User: The site on this target, bis(5'-nucleosyl)-tetraphosphatase [asymmetrical] from Chlamydiota, mixes oily aromatic rings with charged side chains and polar backbone groups. How can an 83-residue minibinder suit them all?

Target: MKEQSFGVIPLRRGDGEWEILLVLHGKGHWAFPKGHPEEGETPQETATRELFEETALTVKRQLFSQPLKEHYFFKREGGVVEKNVTYLLAEVEGEVEIQVEEISDFRWIPLIQAERLATFPETKRLIQQLQEIGLS

Starting binder: SEEDRTLPEQRELAQAAYSVWFDRHLNRRIKRVPARRPGIGEGALLREIAKIAASLEREYDAIAARFGSDNPAGLRRYLLAHA

Co-folded model of the target and the binder:
């Protein structure tokens, strides 16, 4: 089975450093907010809608012009799923209010420390890429 | 607190730990398939993925048997430590 999702890698400016949001998905893994497109949505529309639905956050501004991508496999009832996720890298605003049906916890963490919290190697790789981008 | 969890709650957490353990091992092993079989086609890759998944299920059964049905907290700790 193949699935595609779109999401936002959410950053905010803290005390002299960037912080990144990770959410704990109900299956016990830390990753970024994401979800499946609805009929007629562009990837950006899906990403921003899922960000708001899962966290109540909105995009303040896009931080990088190119999409960031994950590719991985996971087990679900019915077998192994091949997953592709495309992320918008963005500064976000608002107060986090998690959608408890899908998200069980959240954490703002300094970008330089976030790799350790992320559960899967592909998410860790994305965090490494963010540090190479050189955000200001 | 973690010490105050009921046995059903502990089992639910162990099930989540199994998912993390399984998925991390699955992706590590899948990532190595192209190195073992350069130029592998999509059909052959899907068959290799199915074999890896079946092997991980058997490995999990052996792990779970070591802890028994009355020690989900121990199983959870083991799975997370070896994920």
């Amino acid at each position: 089975m193949k699935e595609q999702s779109f999401g936002v890698i959410p950053l905010r400016r803290g005390d002299g450093e960037w912080e990144i949001l990770l959410v704990l998905h109900g299956k016990g893994h830390w990753a970024f907010p994401k979800g499946h497109p609805e009929e007629g949505e562009t990837p950006q529309e899906t990403a921003t809608r899922e960000l708001f639905e899962e966290t109540a956050l909105t995009v303040k501004r896009q931080l990088f012009s190119q999409p960031l991508k994950e590719h991985y496999f996971f087990k679900r009832e019915g077998g192994v799923v091949e997953k592709n996720v495309t992320y918008l890298l963005a500064e976000v605003e608002g107060e986090v209010e998690i959608q408890v049906e899908e998200i069980s916890d959240f954490r703002w963490i300094p970008l330089i420390q976030a790799e350790r919290l992320a559960t899967f190697p592909e998410t860790k790789r994305l965090i490494q890429q963010l540090q190479e981008i050189g955000l200001s | 607190s973690e010490e105050d969890r009921t046995l059903p709650e502990q089992r639910e957490l162990a099930q989540a730990a199994y998912s993390v353990w399984f998925d991390r091992h699955l992706n590590r092993r899948i990532k190595r398939v192209p190195a073992r079989r350069p130029g592998i086609g999509e059909g052959a890759l899907l068959r290799e993925i199915a074999k890896i998944a079946a092997s991980l299920e058997r490995e999990y059964d052996a792990i779970a048997a070591r802890f028994g049905s009355d020690n989900p907290a121990g199983l959870r700790r083991y799975l997370l430590a070896h994920a």

Advisor: In general, it must cover nonpolar surface while finding partners for any polar groups it shields from water. All structures and binding outcomes here are computed predictions, with no experiment behind them.

User: What does L to E at binder position 46 do?

Advisor: The modelled interaction gets stronger, making this mutant the best design so far. Neither residue, in helix 2, keeps contact with the target, so the contacts don't explain the gain.

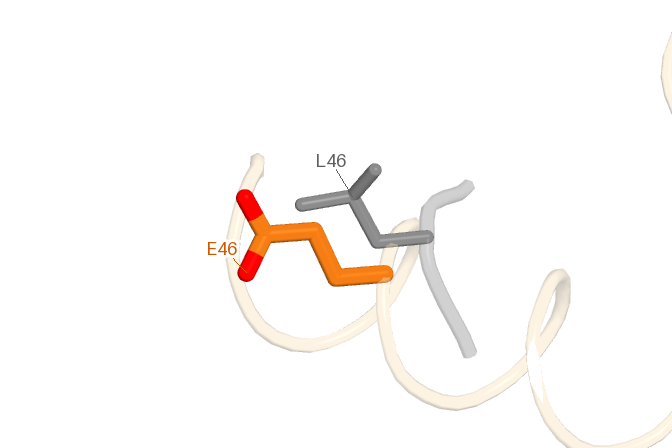
L to E at position 46, old side chain gray and new orange, with no target residue (blue in close-ups) near enough to draw. Here and below, any dashes link polar atoms that lie close in one sampled model; the text counts only contacts that most of the models share.

User: And R to L at position 5?

Advisor: It is predicted to be tolerated, with no real change, so R stays. This binder loop position has no lasting target contact either way.

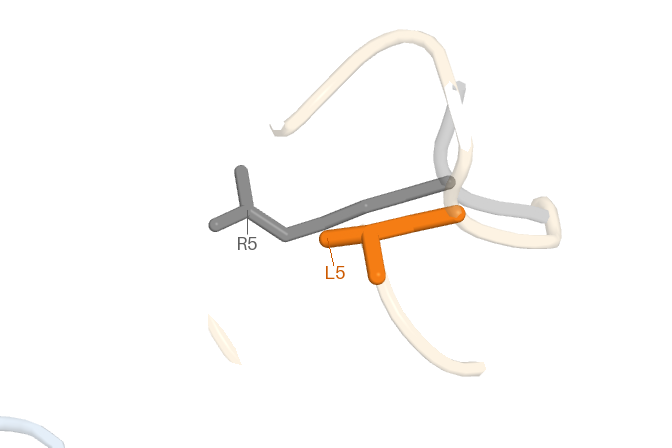
R to L at position 5, with the old binder overlaid on the new pose and no target residue nearby.

User: What about L to T at position 26?

Advisor: This mutant is expected to be a much weaker binder and is dropped. L26, in helix 1, nestles against target F73, F74 and V80, whereas the mutant cannot be placed reliably. T is probably too short and polar for that oily patch.

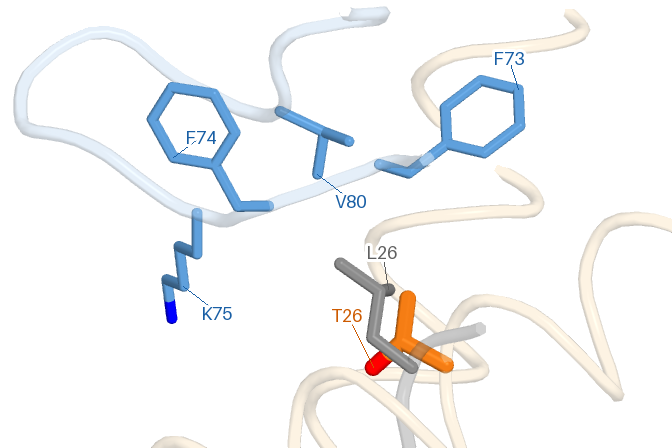
L to T at position 26, beside target F73, F74, K75 and V80.

User: Suppose we combine R to E at position 11, R to I at position 24 and I to M at position 49?

Advisor: The modelled interaction gets much stronger, and all three carry forward. In helix 1, I24 gives up R24's hydrogen bond to the target's T119 backbone but still lies against target F120. Binder position 49 keeps touching target F73 and V80, position 11 makes no steady contact, and binder Y18 loses its hydrogen bond to target K75. A nonpolar neighbor may suit F120's ring better, but no mutation can be credited alone.

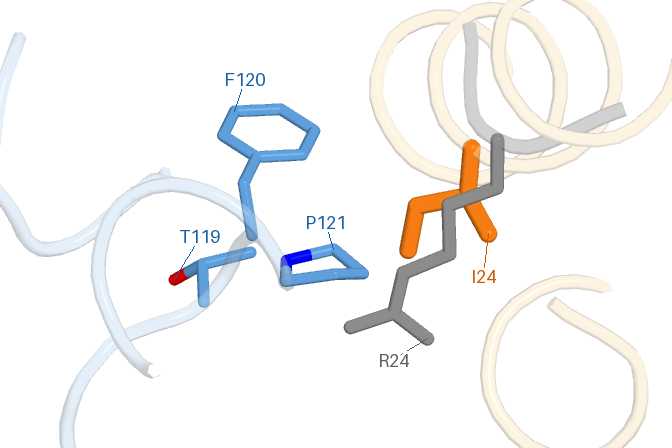
R to I at position 24, beside target T119, F120 and P121.

User: How about V to L at position 20, N to L at position 27 and A to E at position 53?

Advisor: Together they are predicted to be very damaging and are discarded. Beforehand, binder V20 touches target T119 and F120, binder A53 touches target K75, and binder N27 rests on target Y72 and F73, hydrogen-bonding to the latter's backbone. The mutant has no trustworthy placement. Added bulk or the loss of N27's amide could be responsible.

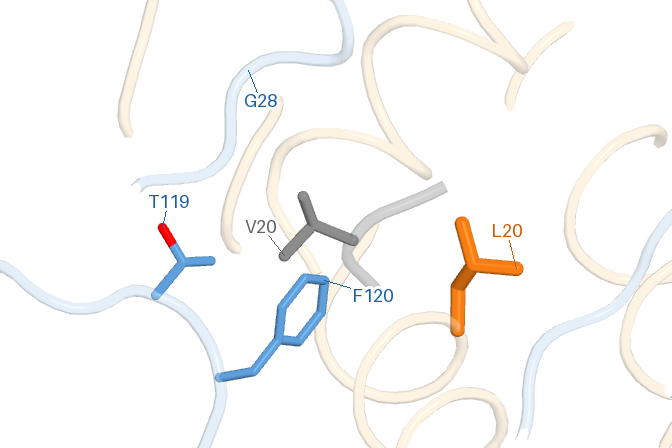
V to L at position 20, overlaid on the earlier pose, with target G28, T119 and F120.

User: What of D to N at position 23 with M to I at position 49?

Advisor: The pair is predicted to be advantageous and joins the best design so far. Like D23, binder N23 sits against target F74 and F120, but it also recovers a hydrogen bond to target K75's backbone that the starting design has. Binder Y18 regains its bond to K75 too, while the restored I49 keeps that position's contacts. A neutral amide may be easier to bury beside rings than a charge, though the two mutations aren't separated.

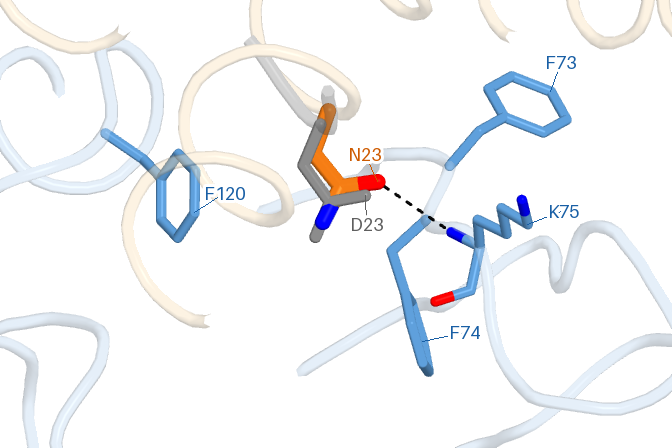
D to N at position 23, beside target F73, F74, K75 and F120.

User: And V to L at position 20 alone?

Advisor: The modelled interaction gets far weaker, so V stays. V20, in helix 1, touches target T119 and F120; L20 keeps only F120, and binder L13 loses contact with target K27. The longer side chain may nudge the helix away from these target loops.

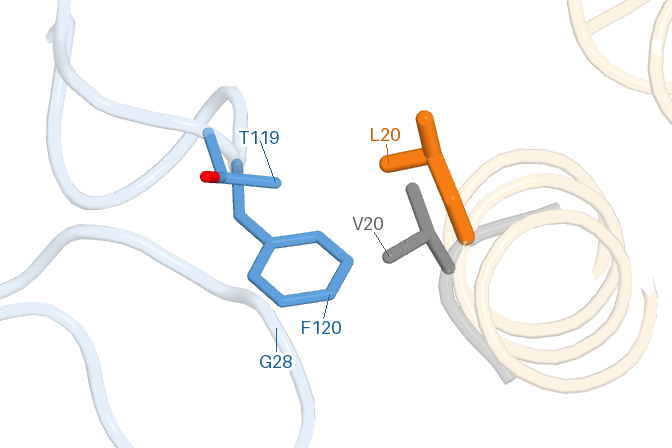
V to L at position 20, beside target G28, T119 and F120.

User: What happens with L to F at position 26 and E to D at position 42?

Advisor: A weaker binder is expected, and neither is kept. Binder F26 holds target F73 and V80 but loses F74, while D42 lacks E42's glancing contact with target K2. New contacts, binder F22 with target V80 and binder N27 with target Y72, apparently don't compensate. The flat ring may fit less well, or the shorter acid may matter.

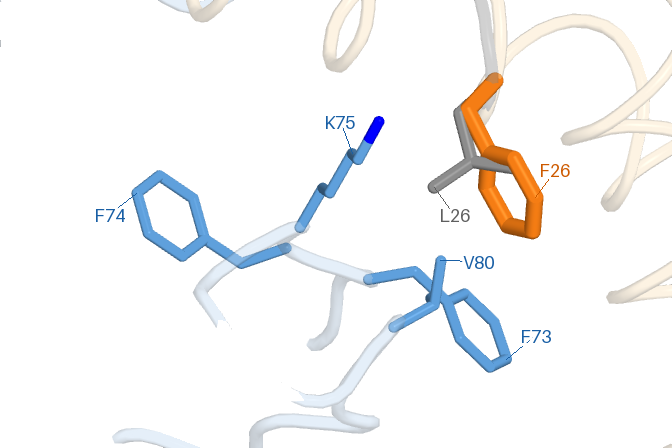
L to F at position 26, beside target F73, F74, K75 and V80.

User: How do N to V at position 27, E to M at position 42 and A to R at position 53 fare?

Advisor: They are predicted to be severely damaging and are left behind, with no dependable complex to inspect. Binder E42 and A53 only graze target K2 and V80, respectively. V cannot reproduce N27's side-chain hydrogen bonding to target F73's backbone, which is one possible cause; crowding by R53 is another.

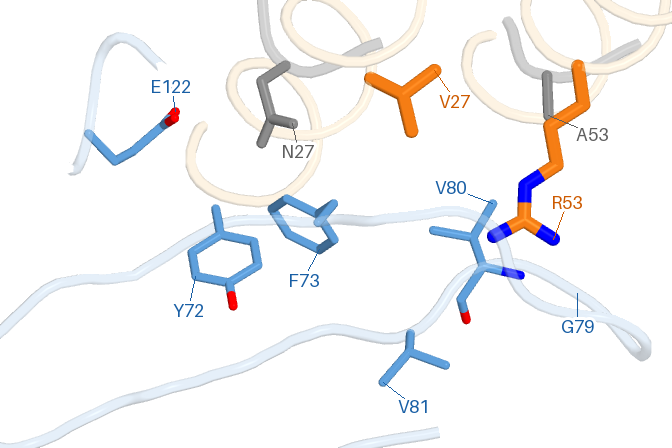
N to V at position 27 and A to R at position 53, overlaid on the earlier pose, with target residues including Y72, F73 and V80.

User: And F to M at position 22 with E to I at position 57?

Advisor: The modelled interaction weakens sharply, so both are rejected. Binder F22 leans on target K75, and E57, in helix 2, forms a salt bridge with it. The mutant's placement is uncertain, but removing both the ring and the opposite charge plausibly leaves K75 poorly accommodated.

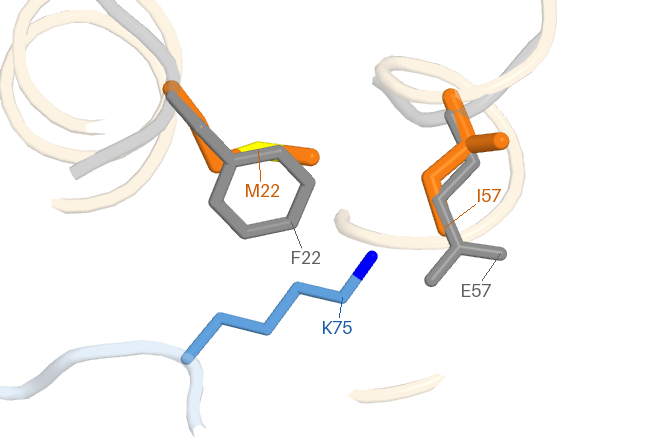
F to M at position 22 and E to I at position 57, overlaid on the earlier pose, with target K75.

User: What does P to N at position 34 do?

Advisor: This mutant is expected to be a stronger binder and becomes the best design so far. Neither residue steadily touches the target, so contacts offer no explanation. Replacing P, which lacks a backbone NH, might relax helix 1.

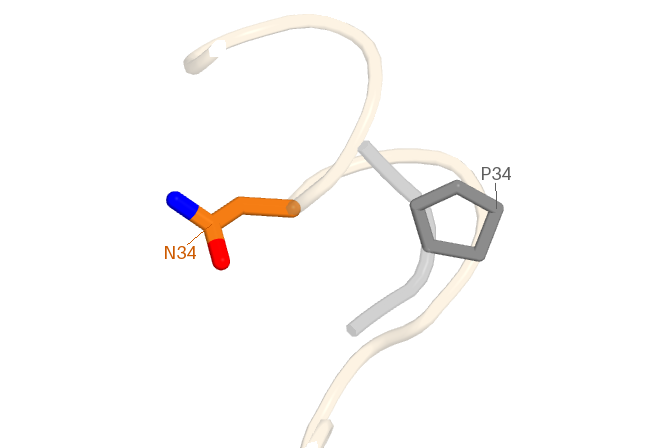
P to N at position 34, with the old binder overlaid on the new pose and no target residue nearby.

User: What about I to T at position 30 with E to K at position 57?

Advisor: That is predicted to be highly damaging, and neither carries forward. Binder I30 covers target F73 and binder E57 pairs with target K75, but the mutant finds no convincing arrangement. K57 could repel K75, and T30 offers the ring less nonpolar surface.

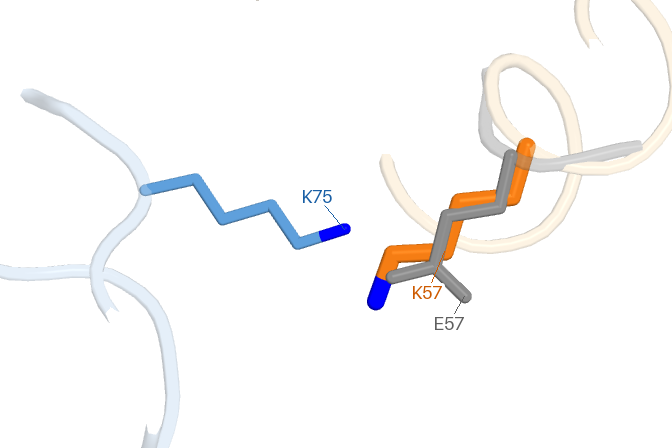
E to K at position 57, overlaid on the earlier pose, with target K75.

User: And E to I at position 12 with L to Q at position 26?

Advisor: A far weaker binder is expected, so the mutant is set aside. Its own contacts are uncertain, but I cannot keep binder E12's salt bridge to target K27, and Q would bring a polar group to target F73, F74 and V80. That echoes the T26 mutant, though either mutation could contribute.

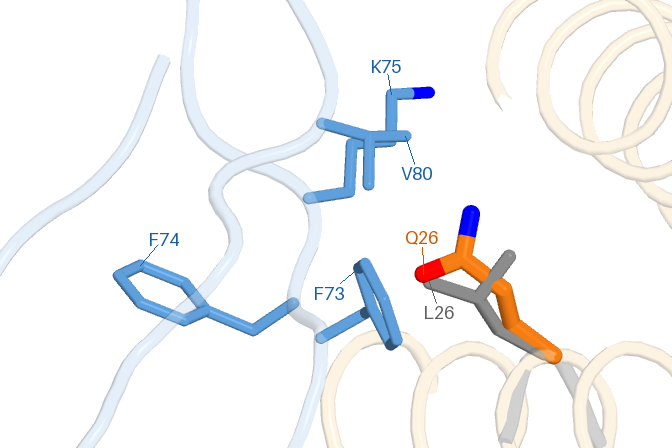
L to Q at position 26, overlaid on the earlier pose, with target F73, F74, K75 and V80.

User: What does V to L at position 20 do with N34 present?

Advisor: Again the modelled interaction gets much weaker, and V stays. Binder L20 retains target F120 without T119, and binder L13 again parts from target K27, reinforcing the inference that space here is tight.

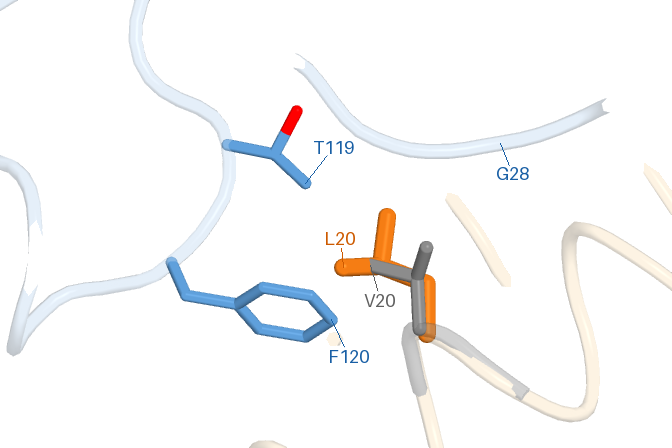
V to L at position 20, beside target G28, T119 and F120.

User: How about N to R at position 27 with E to L at position 57?

Advisor: The combination is predicted to be very damaging and isn't adopted. No reliable binding geometry emerges. R may be too long to copy binder N27's bond to target F73's backbone, and L cannot replace E57's salt bridge to target K75.

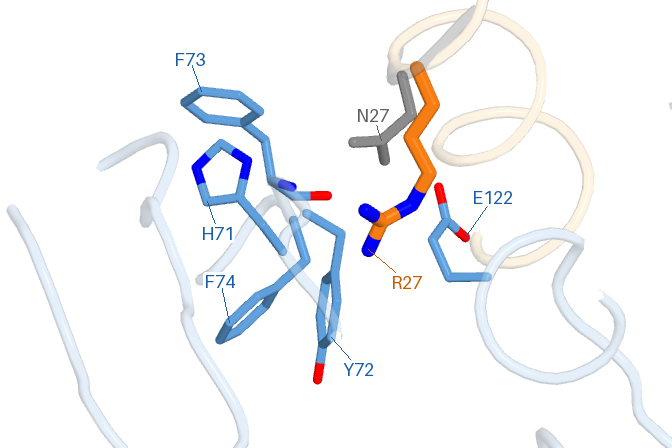
N to R at position 27, overlaid on the earlier pose, with target residues including Y72, F73 and F74.

User: And N to D at position 23, N to D at position 27 and E to D at position 57?

Advisor: This mutant is expected to be a much weaker binder and is dropped; where it would sit is unclear. Binder N23 and N27 hydrogen-bond to the target backbone at K75 and F73. D has a similar shape but adds charge and lacks the amide's donor, while D57 may fall short of target K75. Any of these could contribute.

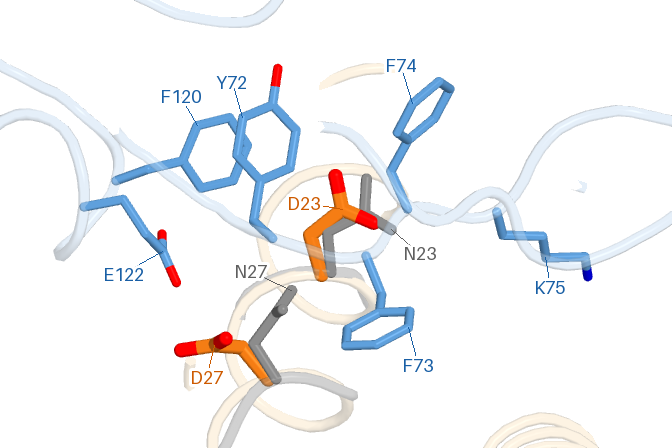
N to D at positions 23 and 27, overlaid on the earlier pose, with target residues including F73, F74, K75 and F120.

User: Which design is best overall?

Advisor: The one with R to E at position 11, D to N at position 23, R to I at position 24, P to N at position 34 and L to E at position 46. It is expected to be a far stronger binder than the start.

Final binder: SEEDRTLPEQEELAQAAYSVWFNIHLNRRIKRVNARRPGIGEGALEREIAKIAASLEREYDAIAARFGSDNPAGLRRYLLAHA

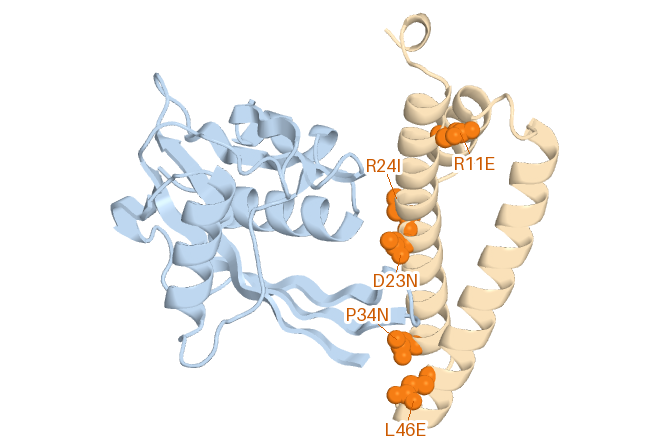
The final complex, target pale blue and binder pale orange, with side chains that differ from the start as orange spheres.

User: So what does this target want from a binder?

Advisor: The predictions favor nonpolar side chains over its rings: binder L26, I30 and I49 around target F73, I24 on target F120 and P121, and a compact V20 against target T119 and F120. They favor amides at binder positions 23 and 27 for bonding to the target backbone. Target K75 is met by binder Y18, F22 and acidic E57, while binder E12 and E42 pair with target K27 and K2.

The clearest things to avoid are the larger L at position 20 and the small, polar T at position 26. The predictions also disfavor replacing N27 or E57, although that evidence comes only from combined mutations.